# Nanobody mutations at a bacterial DUF2185 surface

This site on a bacterial DUF2185 domain-containing protein posed a mixed chemical problem. Hydrophobic strand residues lay among aspartates and glutamates, so a nanobody had to cover greasy surface without stranding carboxylates away from water. All structures and binding outcomes here were computed predictions, not measurements.

Target: MLNQIQIAGLPKPMDSWPFDQSPDCAVITLRQILDGTAAILEVSHDSDDHGWQFMTPGDPKEEDLVLICFSHLIELDSSLLELAQLEPGWIATRVSPGKPWRCEPNPDEAR

Starting nanobody: QVQLVESGGGLVQAGASLRLSCAASGSFEGYLAVIEGWYRQAPGKQRELVAAIFPGGRYTNYADSVKGRFTISRDRAKNMVYLQMNSLKPEDTAVYYCNFVMISFTDRRYSWGQGTQVTVSS

Structure prediction before any mutation:
């Protein structure tokens, strides 16, 4: 059992970075996700470059696609920490925020 | 620099199908995201989006006039993008252009092919 001084004096376990890309790595998302008008409902993790995409259902336009540092996106939605073990080449989807993620191989990568 | 070459255009009758192909070559160095798409331009009209496929492969955007008839797809291993065009109409007559939007933190570059003509006769 950790005492209170030990907990207060050390980085919290939630400060450790659990993803396979650095916190400074660029990730792909949408303008409407960054401005809070849309929720993150789909995450894809690429097998070729281990890239990450954070998306929402709809008909996005080219100008909606933006880059952000991974750590800043996690600060926006900390529920994404649940996906730290999402395998390269897989996608995760959920019906709405707070609902369970469903993970499956990405059909765009399945050949 | 990325080069795009379209193929598969031609003259067909209304109701027919065509499949356009876009071969990409060259370097994507420095870019972190790519949106692959097809645009078209009819004589006297502005170039318009036909279809786009977004990173991760799950999301596409189609012009309303082609929804249900056209399908964009890609083969990432071959650097190929396709447009399957079914139930073609005379209104689909245009030069079709492949387009890659290449995105980094500081830059958004648009690469275009030279186009392939599609003509749909009644």
């Amino acid at each position: 059992m950790l005492n209170q001084i030990q907990i207060a004096g050390l980085p919290k376990p939630m400060d450790s970075w659990p993803f396979d890309q650095s916190p400074d790595c660029a990730v792909i998302t949408l303008r409407q996700i960054l401005d809070g008008t849309a929720a993150i409902l789909e995450v894809s993790h690429d097998s070729d470059d281990h890239g990450w995409q954070f998306m929402t259902p709809g008909d996005p336009k080219e100008e909606d696609l933006v880059l952000i540092c991974f750590s800043h996106l996690i600060e926006l939605d900390s529920s994404l920490l649940e996906l730290a073990q999402l395998e390269p080449g897989w996608i995760a989807t959920r019906v709405s925020p707070g609902k369970p993620w469903r993970c499956e191989p990405n059909p765009d990568e399945a050949r | 620099q990325v080069q795009l070459v379209e193929s598969g255009g031609g003259l067909v009758q209304a109701g027919a199908s065509l499949r356009l192909s876009c071969a990409a070559s060259g370097s994507f160095e420095g870019y972190l995201a790519v949106i692959e798409g097809w645009y078209r331009q009819a004589p006297g009209k502005q170039r318009e989006l036909v279809a786009a496929i977004f990173p991760g492969g799950r999301y596409t955007n189609y012009a309303d006039s082609v929804k249900g008839r056209f399908t964009i797809s890609r083969d990432r291993a071959k650097n190929m993008v396709y447009l399957q065009m079914n139930s073609l109409k005379p209104e689909d007559t245009a030069v079709y252009y492949c387009n890659f939007v290449m995105i980094s933190f500081t830059d958004r570059r648009y690469s275009w092919g030279q186009g392939t003509q599609v003509t749909v006769s009644s």

Numbering is sequential along each chain, and residues belong to the binder unless marked as the target's. Each candidate was compared with the template, the best design up to that point.

## p.Arg58His and p.Arg108Tyr

The binder bearing p.Arg58His and p.Arg108Tyr was predicted to stick far worse than the starting template. His58 in CDR2 hydrogen-bonded to target Glu42, and Tyr108 in CDR3 to the backbone of target Leu65. The arginines' salt bridges to target Glu42 and Glu62 were gone, suggesting that charge mattered.

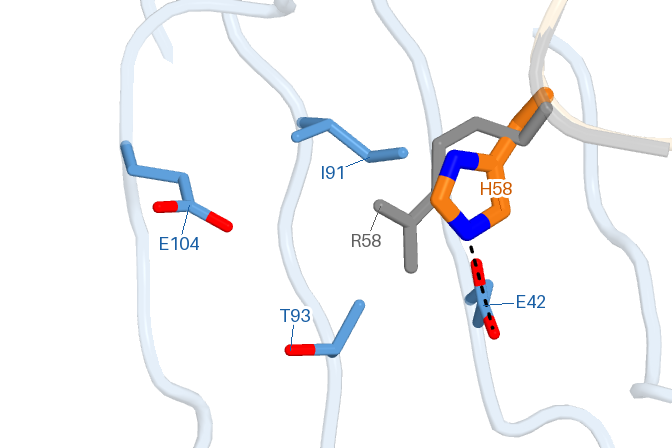
The p.Arg58His site, with the old side chain gray, the new one orange, and target residues including Glu42 and Ile91 blue. Dashes in these pictures mark polar contacts in a single prediction; the text follows the consensus of the predictions, so the two can differ.

## p.Phe54Ser, p.Arg108Met and p.Tyr110Trp

With p.Phe54Ser, p.Arg108Met and p.Tyr110Trp, modelled association deteriorated sharply, and no reliable complex emerged. Possible costs were the CDR2 ring that had covered target Pro60 and Leu65, and Arg108's charge.

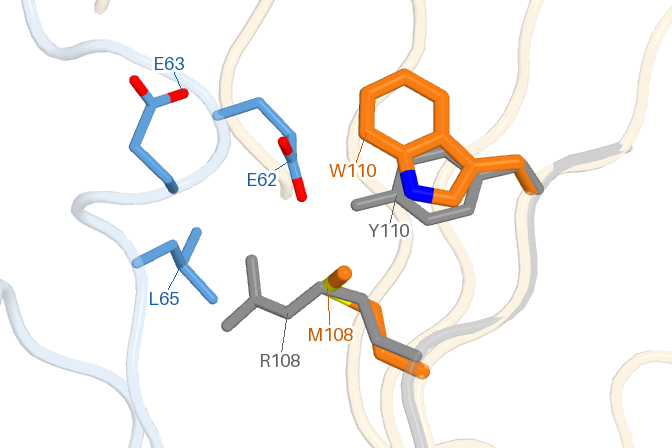
Mutations p.Arg108Met and p.Tyr110Trp overlaid on the template pose, near target Glu62 and Leu65.

## p.Gly56Glu, p.Tyr59Met and p.Arg108Lys

In the model, p.Gly56Glu, p.Tyr59Met and p.Arg108Lys left the nanobody much worse at binding, its placement uncertain. Glu56 may have repelled the acidic surface, while methionine could not replace Tyr59's hydrogen bond to target Glu42.

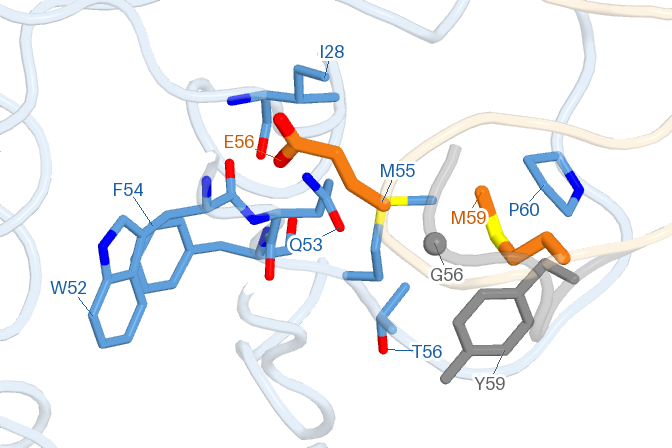
Mutations p.Tyr59Met and p.Gly56Glu overlaid on the template pose, near target Gln53, Met55 and Pro60.

## p.Ala33Tyr and p.Tyr110Arg

Predicted affinity for p.Ala33Tyr with p.Tyr110Arg was compromised. In CDR1, Ala33 had touched target Ile28. Tyrosine added hydrogen bonds to the backbone of target Ala26 and Trp52, but Leu32 lost target Leu67, perhaps through crowding. Arg110 formed a salt bridge with target Glu62.

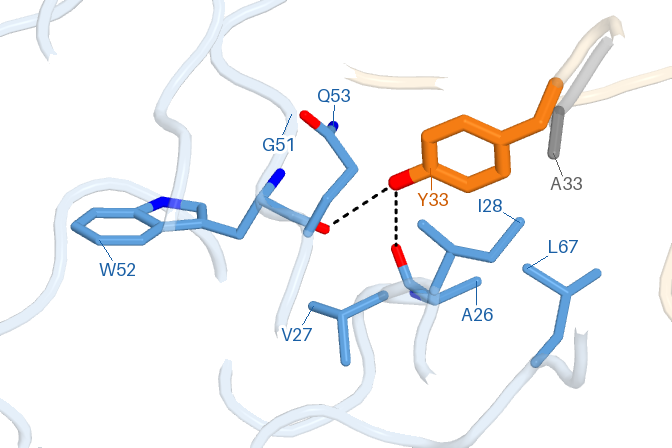
Mutation p.Ala33Tyr beside target Ala26, Ile28 and Trp52.

## p.Phe54Tyr and p.Ser104Lys

With p.Phe54Tyr and p.Ser104Lys introduced, computed affinity fell steeply. Tyr54 kept its packing and added hydrogen bonds to the backbone of target Pro60 and Glu62. In CDR3, Lys104 found no stable partner and Phe105 lost target Ile68. These contacts hardly explained so large a drop.

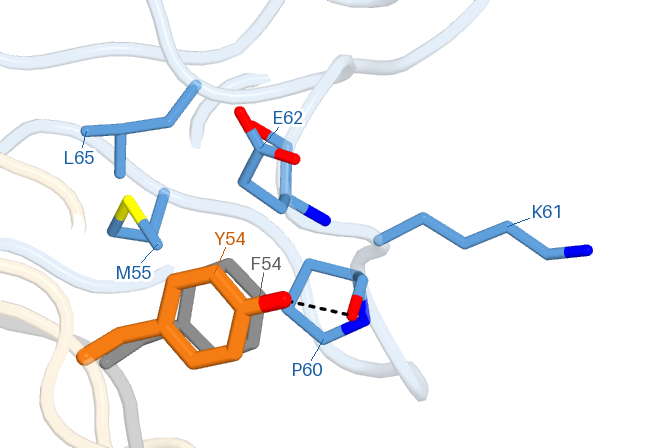
Mutation p.Phe54Tyr beside target Pro60, Lys61 and Glu62.

## p.Ser104Asn and p.Tyr110Lys

With p.Ser104Asn and p.Tyr110Lys, the binder was expected to bind more tightly, and it became the template. Lys110 replaced a hydrogen bond to target Glu62 with a salt bridge, a plausible benefit, although it was not tested alone. Residue 104 only grazed target Leu67 before and after.

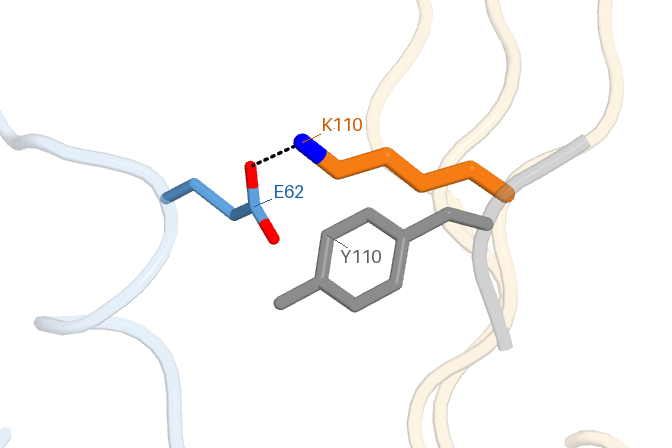
Mutation p.Tyr110Lys beside target Glu62.

## p.Arg58Tyr and p.Lys110Phe

The candidate bearing p.Arg58Tyr and p.Lys110Phe was predicted to stick worse than the template. The rings rested against target Ile91 and Glu62, respectively, but that packing apparently could not repay the lost salt bridges to target Glu42 and Glu62.

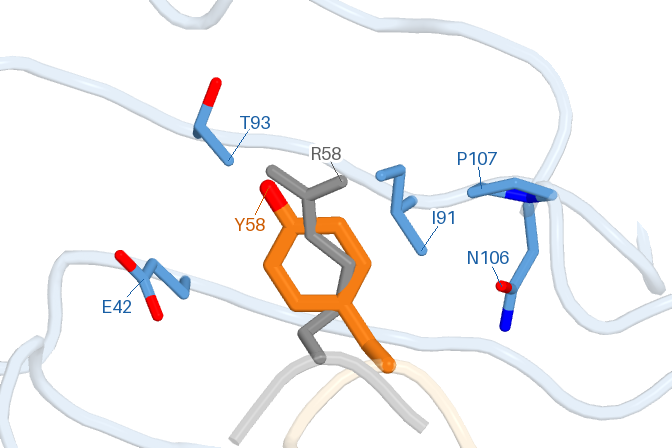
Mutation p.Arg58Tyr beside target Glu42 and Ile91.

## p.Phe28Met, p.Leu32Val and p.Asn104Ser

With p.Phe28Met, p.Leu32Val and p.Asn104Ser, modelled association improved, giving a new template with Ser104 restored. Leu32 had contacted target Leu67, whereas Val32 also reached target Ile28, and Val34 settled against target Ile28 and Leu65. CDR1 may have fitted the hydrophobic strands better, although Phe54 lost some packing. Met28 made no lasting contact, and no mutation's share was isolated.

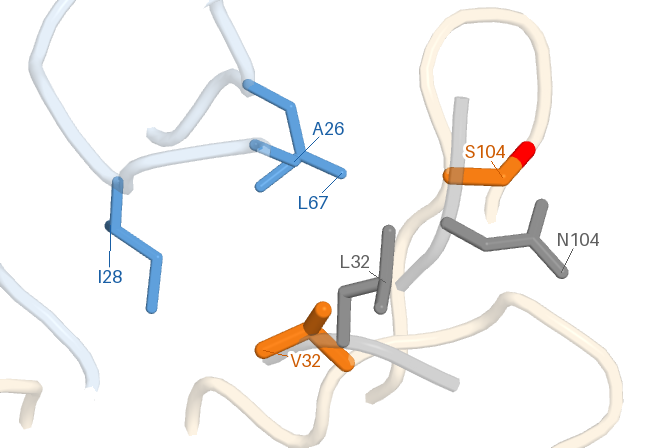
Mutations p.Leu32Val and p.Asn104Ser near target Ala26, Ile28 and Leu67.

## p.Met28Leu and p.Phe105Met

In the model, p.Met28Leu and p.Phe105Met left the nanobody worse at binding. Phe105 had spanned target Ala26, Leu67, Ile68 and Cys69, but methionine reached only the first two, suggesting that a broad ring suited this patch. Residue 28 stayed off the interface, and Val34's recent contacts disappeared.

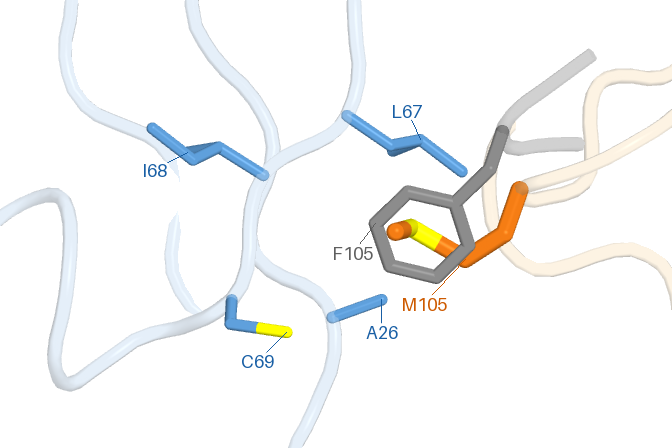
Mutation p.Phe105Met beside target Ala26, Leu67, Ile68 and Cys69.

## p.Pro55Met and p.Tyr59Asn

Predicted affinity for p.Pro55Met with p.Tyr59Asn was severely compromised. Pro55 had nestled among target Ile28, Gln53, Met55 and Leu65, and methionine retained only the first. Asn59 abandoned target Glu42, its backbone bonding to target Asp108 instead. Gly56 also lost its hydrogen bond to target Asn106, suggesting that CDR2 had shifted.

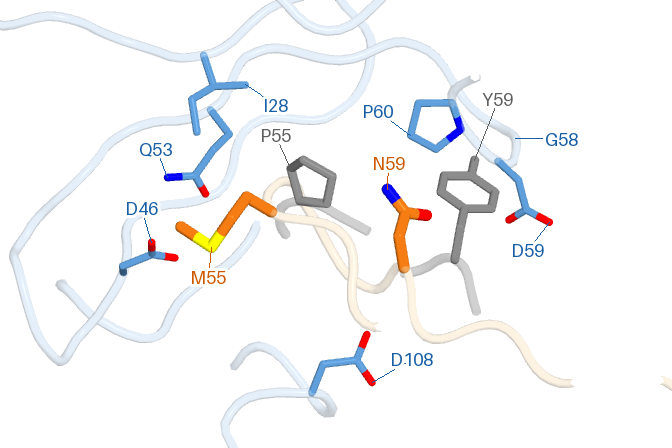
Mutations p.Tyr59Asn and p.Pro55Met near target Ile28, Pro60 and Asp108.

## p.Pro55Phe, p.Tyr59Gln and p.Phe105Ser

With p.Pro55Phe, p.Tyr59Gln and p.Phe105Ser introduced, computed affinity plunged. No trustworthy arrangement was found, but removing a rigid proline and two contacting rings plausibly undermined both CDR2 and CDR3.

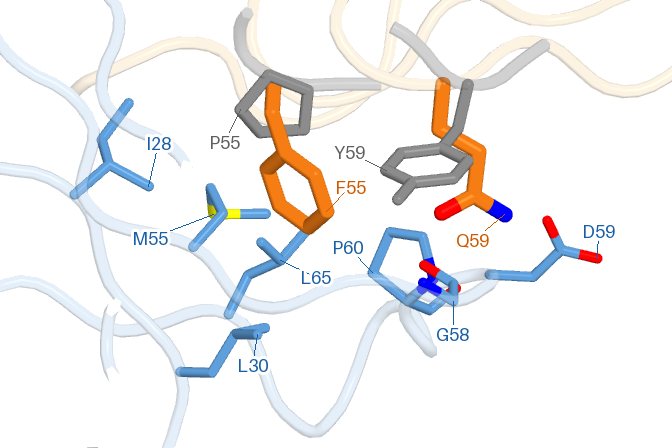
Mutations p.Pro55Phe and p.Tyr59Gln overlaid on the template pose, near target Ile28, Met55 and Pro60.

## p.Ile53Tyr and p.Arg108Asp

With p.Ile53Tyr and p.Arg108Asp, the binder was expected to bind far less tightly. Tyr53 in CDR2 gained a hydrogen bond to target Asp108. However, binder Arg108 had bonded to the backbone of target Glu62, Glu63 and Leu65. Aspartate, lacking side-chain donors, kept none of this, which probably contributed.

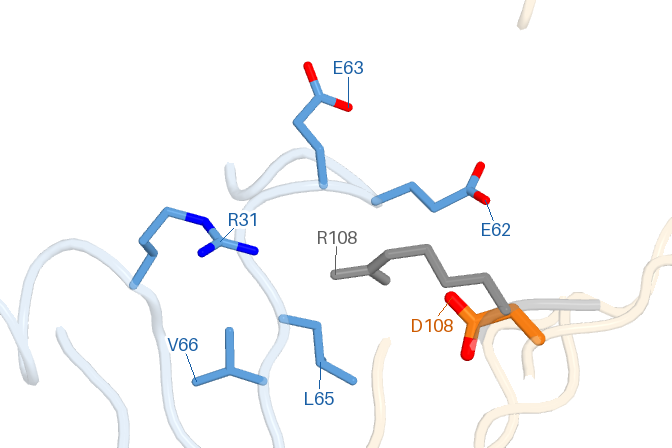
Mutation p.Arg108Asp near target Arg31, Glu62, Glu63 and Leu65.

## p.Ala33Gly and p.Tyr59Arg

The binder bearing p.Ala33Gly and p.Tyr59Arg was predicted to stick better than the template, and replaced it. Like tyrosine, Arg59 lay against target Pro57 and Pro60 and bonded to the backbone of target Gly58, but it also formed a salt bridge with target Glu42. A long chain with a charged tip seemed to serve both purposes. Gly33, like alanine, merely brushed target Ile28, though it may have helped indirectly.

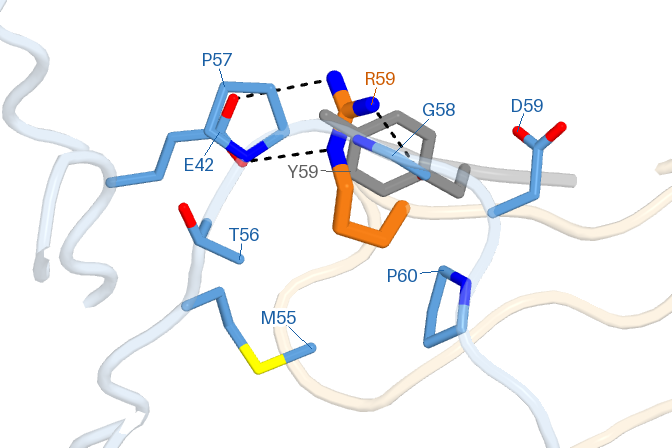
Mutation p.Tyr59Arg beside target Glu42, Pro57 and Pro60.

## p.Arg58Val and p.Arg59Ala

With p.Arg58Val and p.Arg59Ala, modelled association deteriorated. Val58 touched target Glu42 and Ile91, while Ala59 reached only target Met55. Losing both salt bridges to target Glu42 was a likely cause.

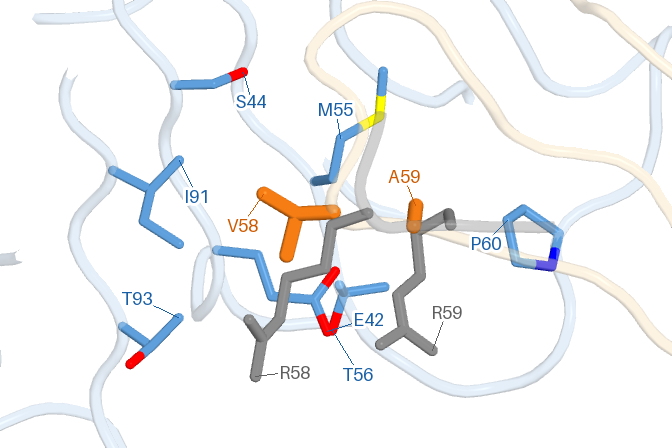
Mutations p.Arg59Ala and p.Arg58Val near target Glu42, Met55 and Ile91.

## p.Gly56Arg and p.Gly57Ala

In the model, p.Gly56Arg and p.Gly57Ala left the nanobody far worse at binding, without a dependable docking position. Gly56's backbone had bonded to target Asn106. Even a positive residue fared badly in this pair, hinting that the turn needed glycine's small size or backbone freedom.

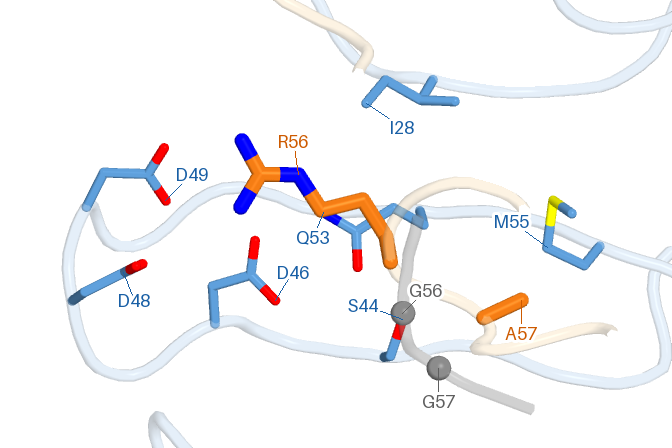
Mutations p.Gly56Arg and p.Gly57Ala overlaid on the template pose, near target Ser44, Asp46 and Gln53.

## p.Gly57Asp, p.Ser104Asn and p.Arg108Lys

Predicted affinity for p.Gly57Asp, p.Ser104Asn and p.Arg108Lys together was badly compromised, and the geometry was unresolved. Asn104 had been tolerated earlier. Likelier culprits were a new acid near target Asp108, or lysine's poorer ability to bridge the backbone of target Glu62 and Leu65.

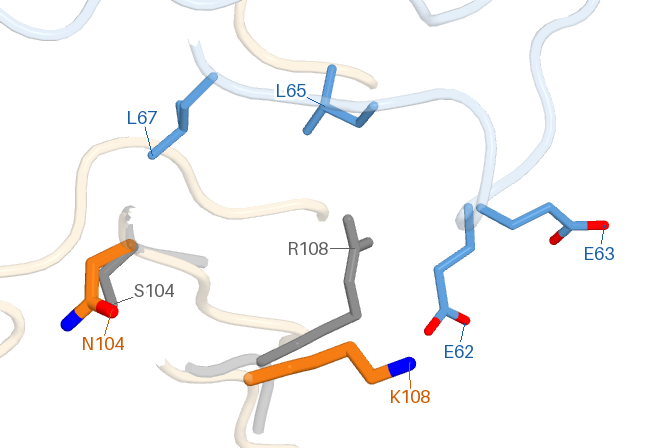
Mutations p.Arg108Lys and p.Ser104Asn overlaid on the template pose, near target Glu62, Leu65 and Leu67.

## p.Glu29Asp and p.Arg109Pro

With p.Glu29Asp and p.Arg109Pro introduced, computed affinity held roughly steady, and the template was retained. Neither the CDR1 nor the CDR3 position engaged the target consistently, before or after.

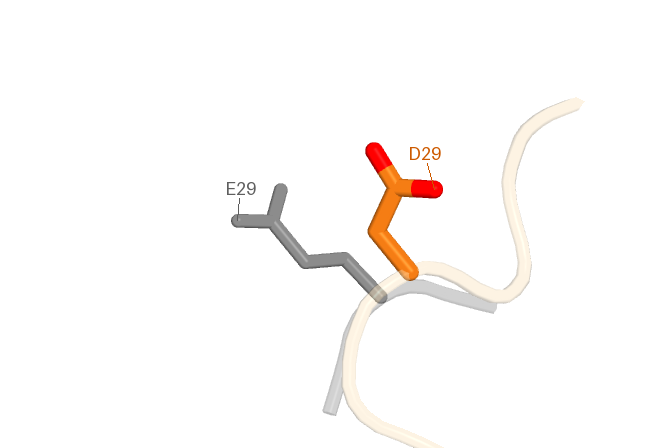
Mutation p.Glu29Asp, with no target residue close enough to draw.

## p.Ile53Leu and p.Gly57Pro

With p.Ile53Leu and p.Gly57Pro, the binder was expected to bind less tightly. Both original residues had skimmed target Asp108. Leu53 found no regular partner, while Pro57 pressed against target Glu42, Val43, Ser44 and Ile91. Proline may have distorted the turn, since Gly56 lost its bond to target Asn106 and Pro55 left target Gln53.

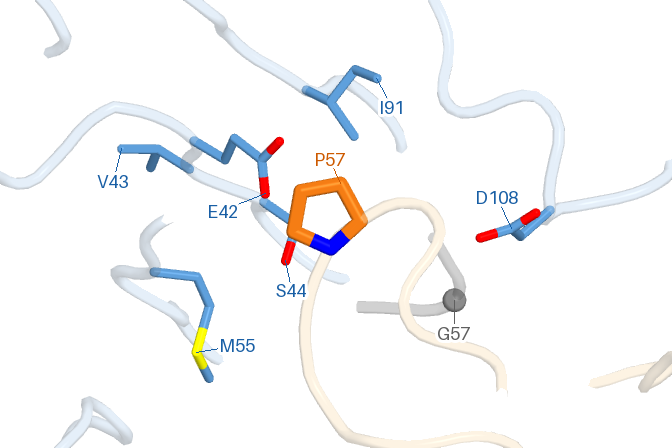
Mutation p.Gly57Pro near target Glu42, Ser44 and Ile91, with the template overlaid on the new pose.

## p.Val32Ile, p.Phe54Val and p.Gly56Lys

The candidate bearing p.Val32Ile, p.Phe54Val and p.Gly56Lys was predicted to stick far worse, and could not be placed reliably. Removing the ring beside target Pro60 or crowding the glycine turn could have been responsible, as could enlarging residue 32.

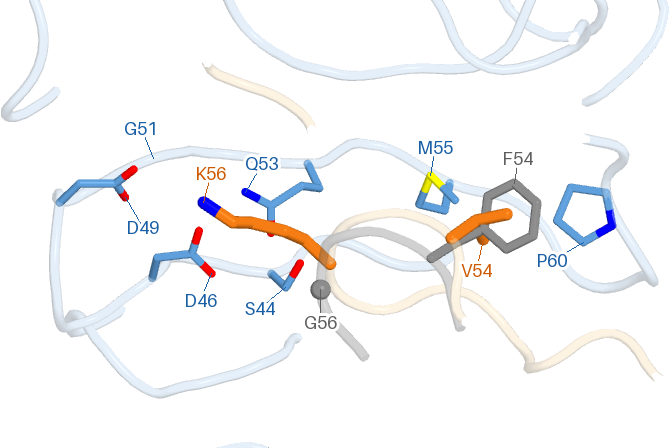
Mutations p.Gly56Lys and p.Phe54Val overlaid on the template pose, near target Asp46, Gln53 and Pro60.

## The resulting design and the target's preferences

The best design carried p.Phe28Met, p.Leu32Val, p.Ala33Gly, p.Tyr59Arg and p.Tyr110Lys. It was predicted to bind far better than the start, through a confidently modelled interface.

Final nanobody: QVQLVESGGGLVQAGASLRLSCAASGSMEGYVGVIEGWYRQAPGKQRELVAAIFPGGRRTNYADSVKGRFTISRDRAKNMVYLQMNSLKPEDTAVYYCNFVMISFTDRRKSWGQGTQVTVSS

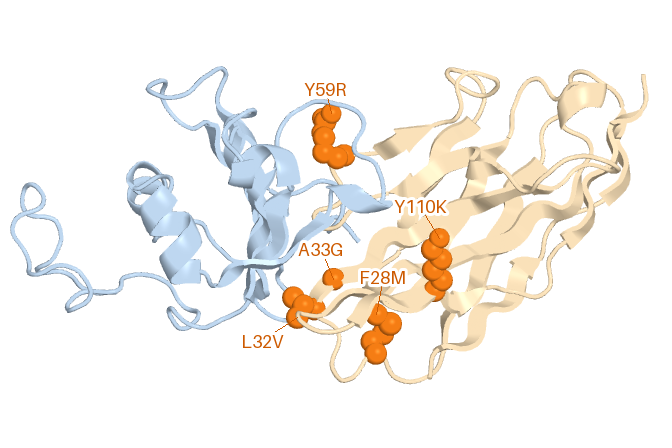
The final complex, with the target pale blue, the binder pale orange and the mutated side chains as orange spheres.

The predictions favored positive side chains facing the acids: Arg58 and Arg59 at target Glu42, and Lys110 at target Glu62. Framework Lys67, Arg74 and Arg76 also paired with target aspartates, but were never varied. On the hydrophobic surface, the favored arrangement put compact Val32 and Pro55 against target Ile28, aromatic Phe54 against target Pro60, and Phe105 across target Leu67 to Cys69. Gly56 and Arg108 supplied hydrogen bonds, and every candidate replacing either fared far worse.

The predictions argued against removing those charges, shrinking those rings or adding bulk at binder positions 55 to 57, even when new contacts appeared. Because mutations always came in groups, each single-position preference remained an inference.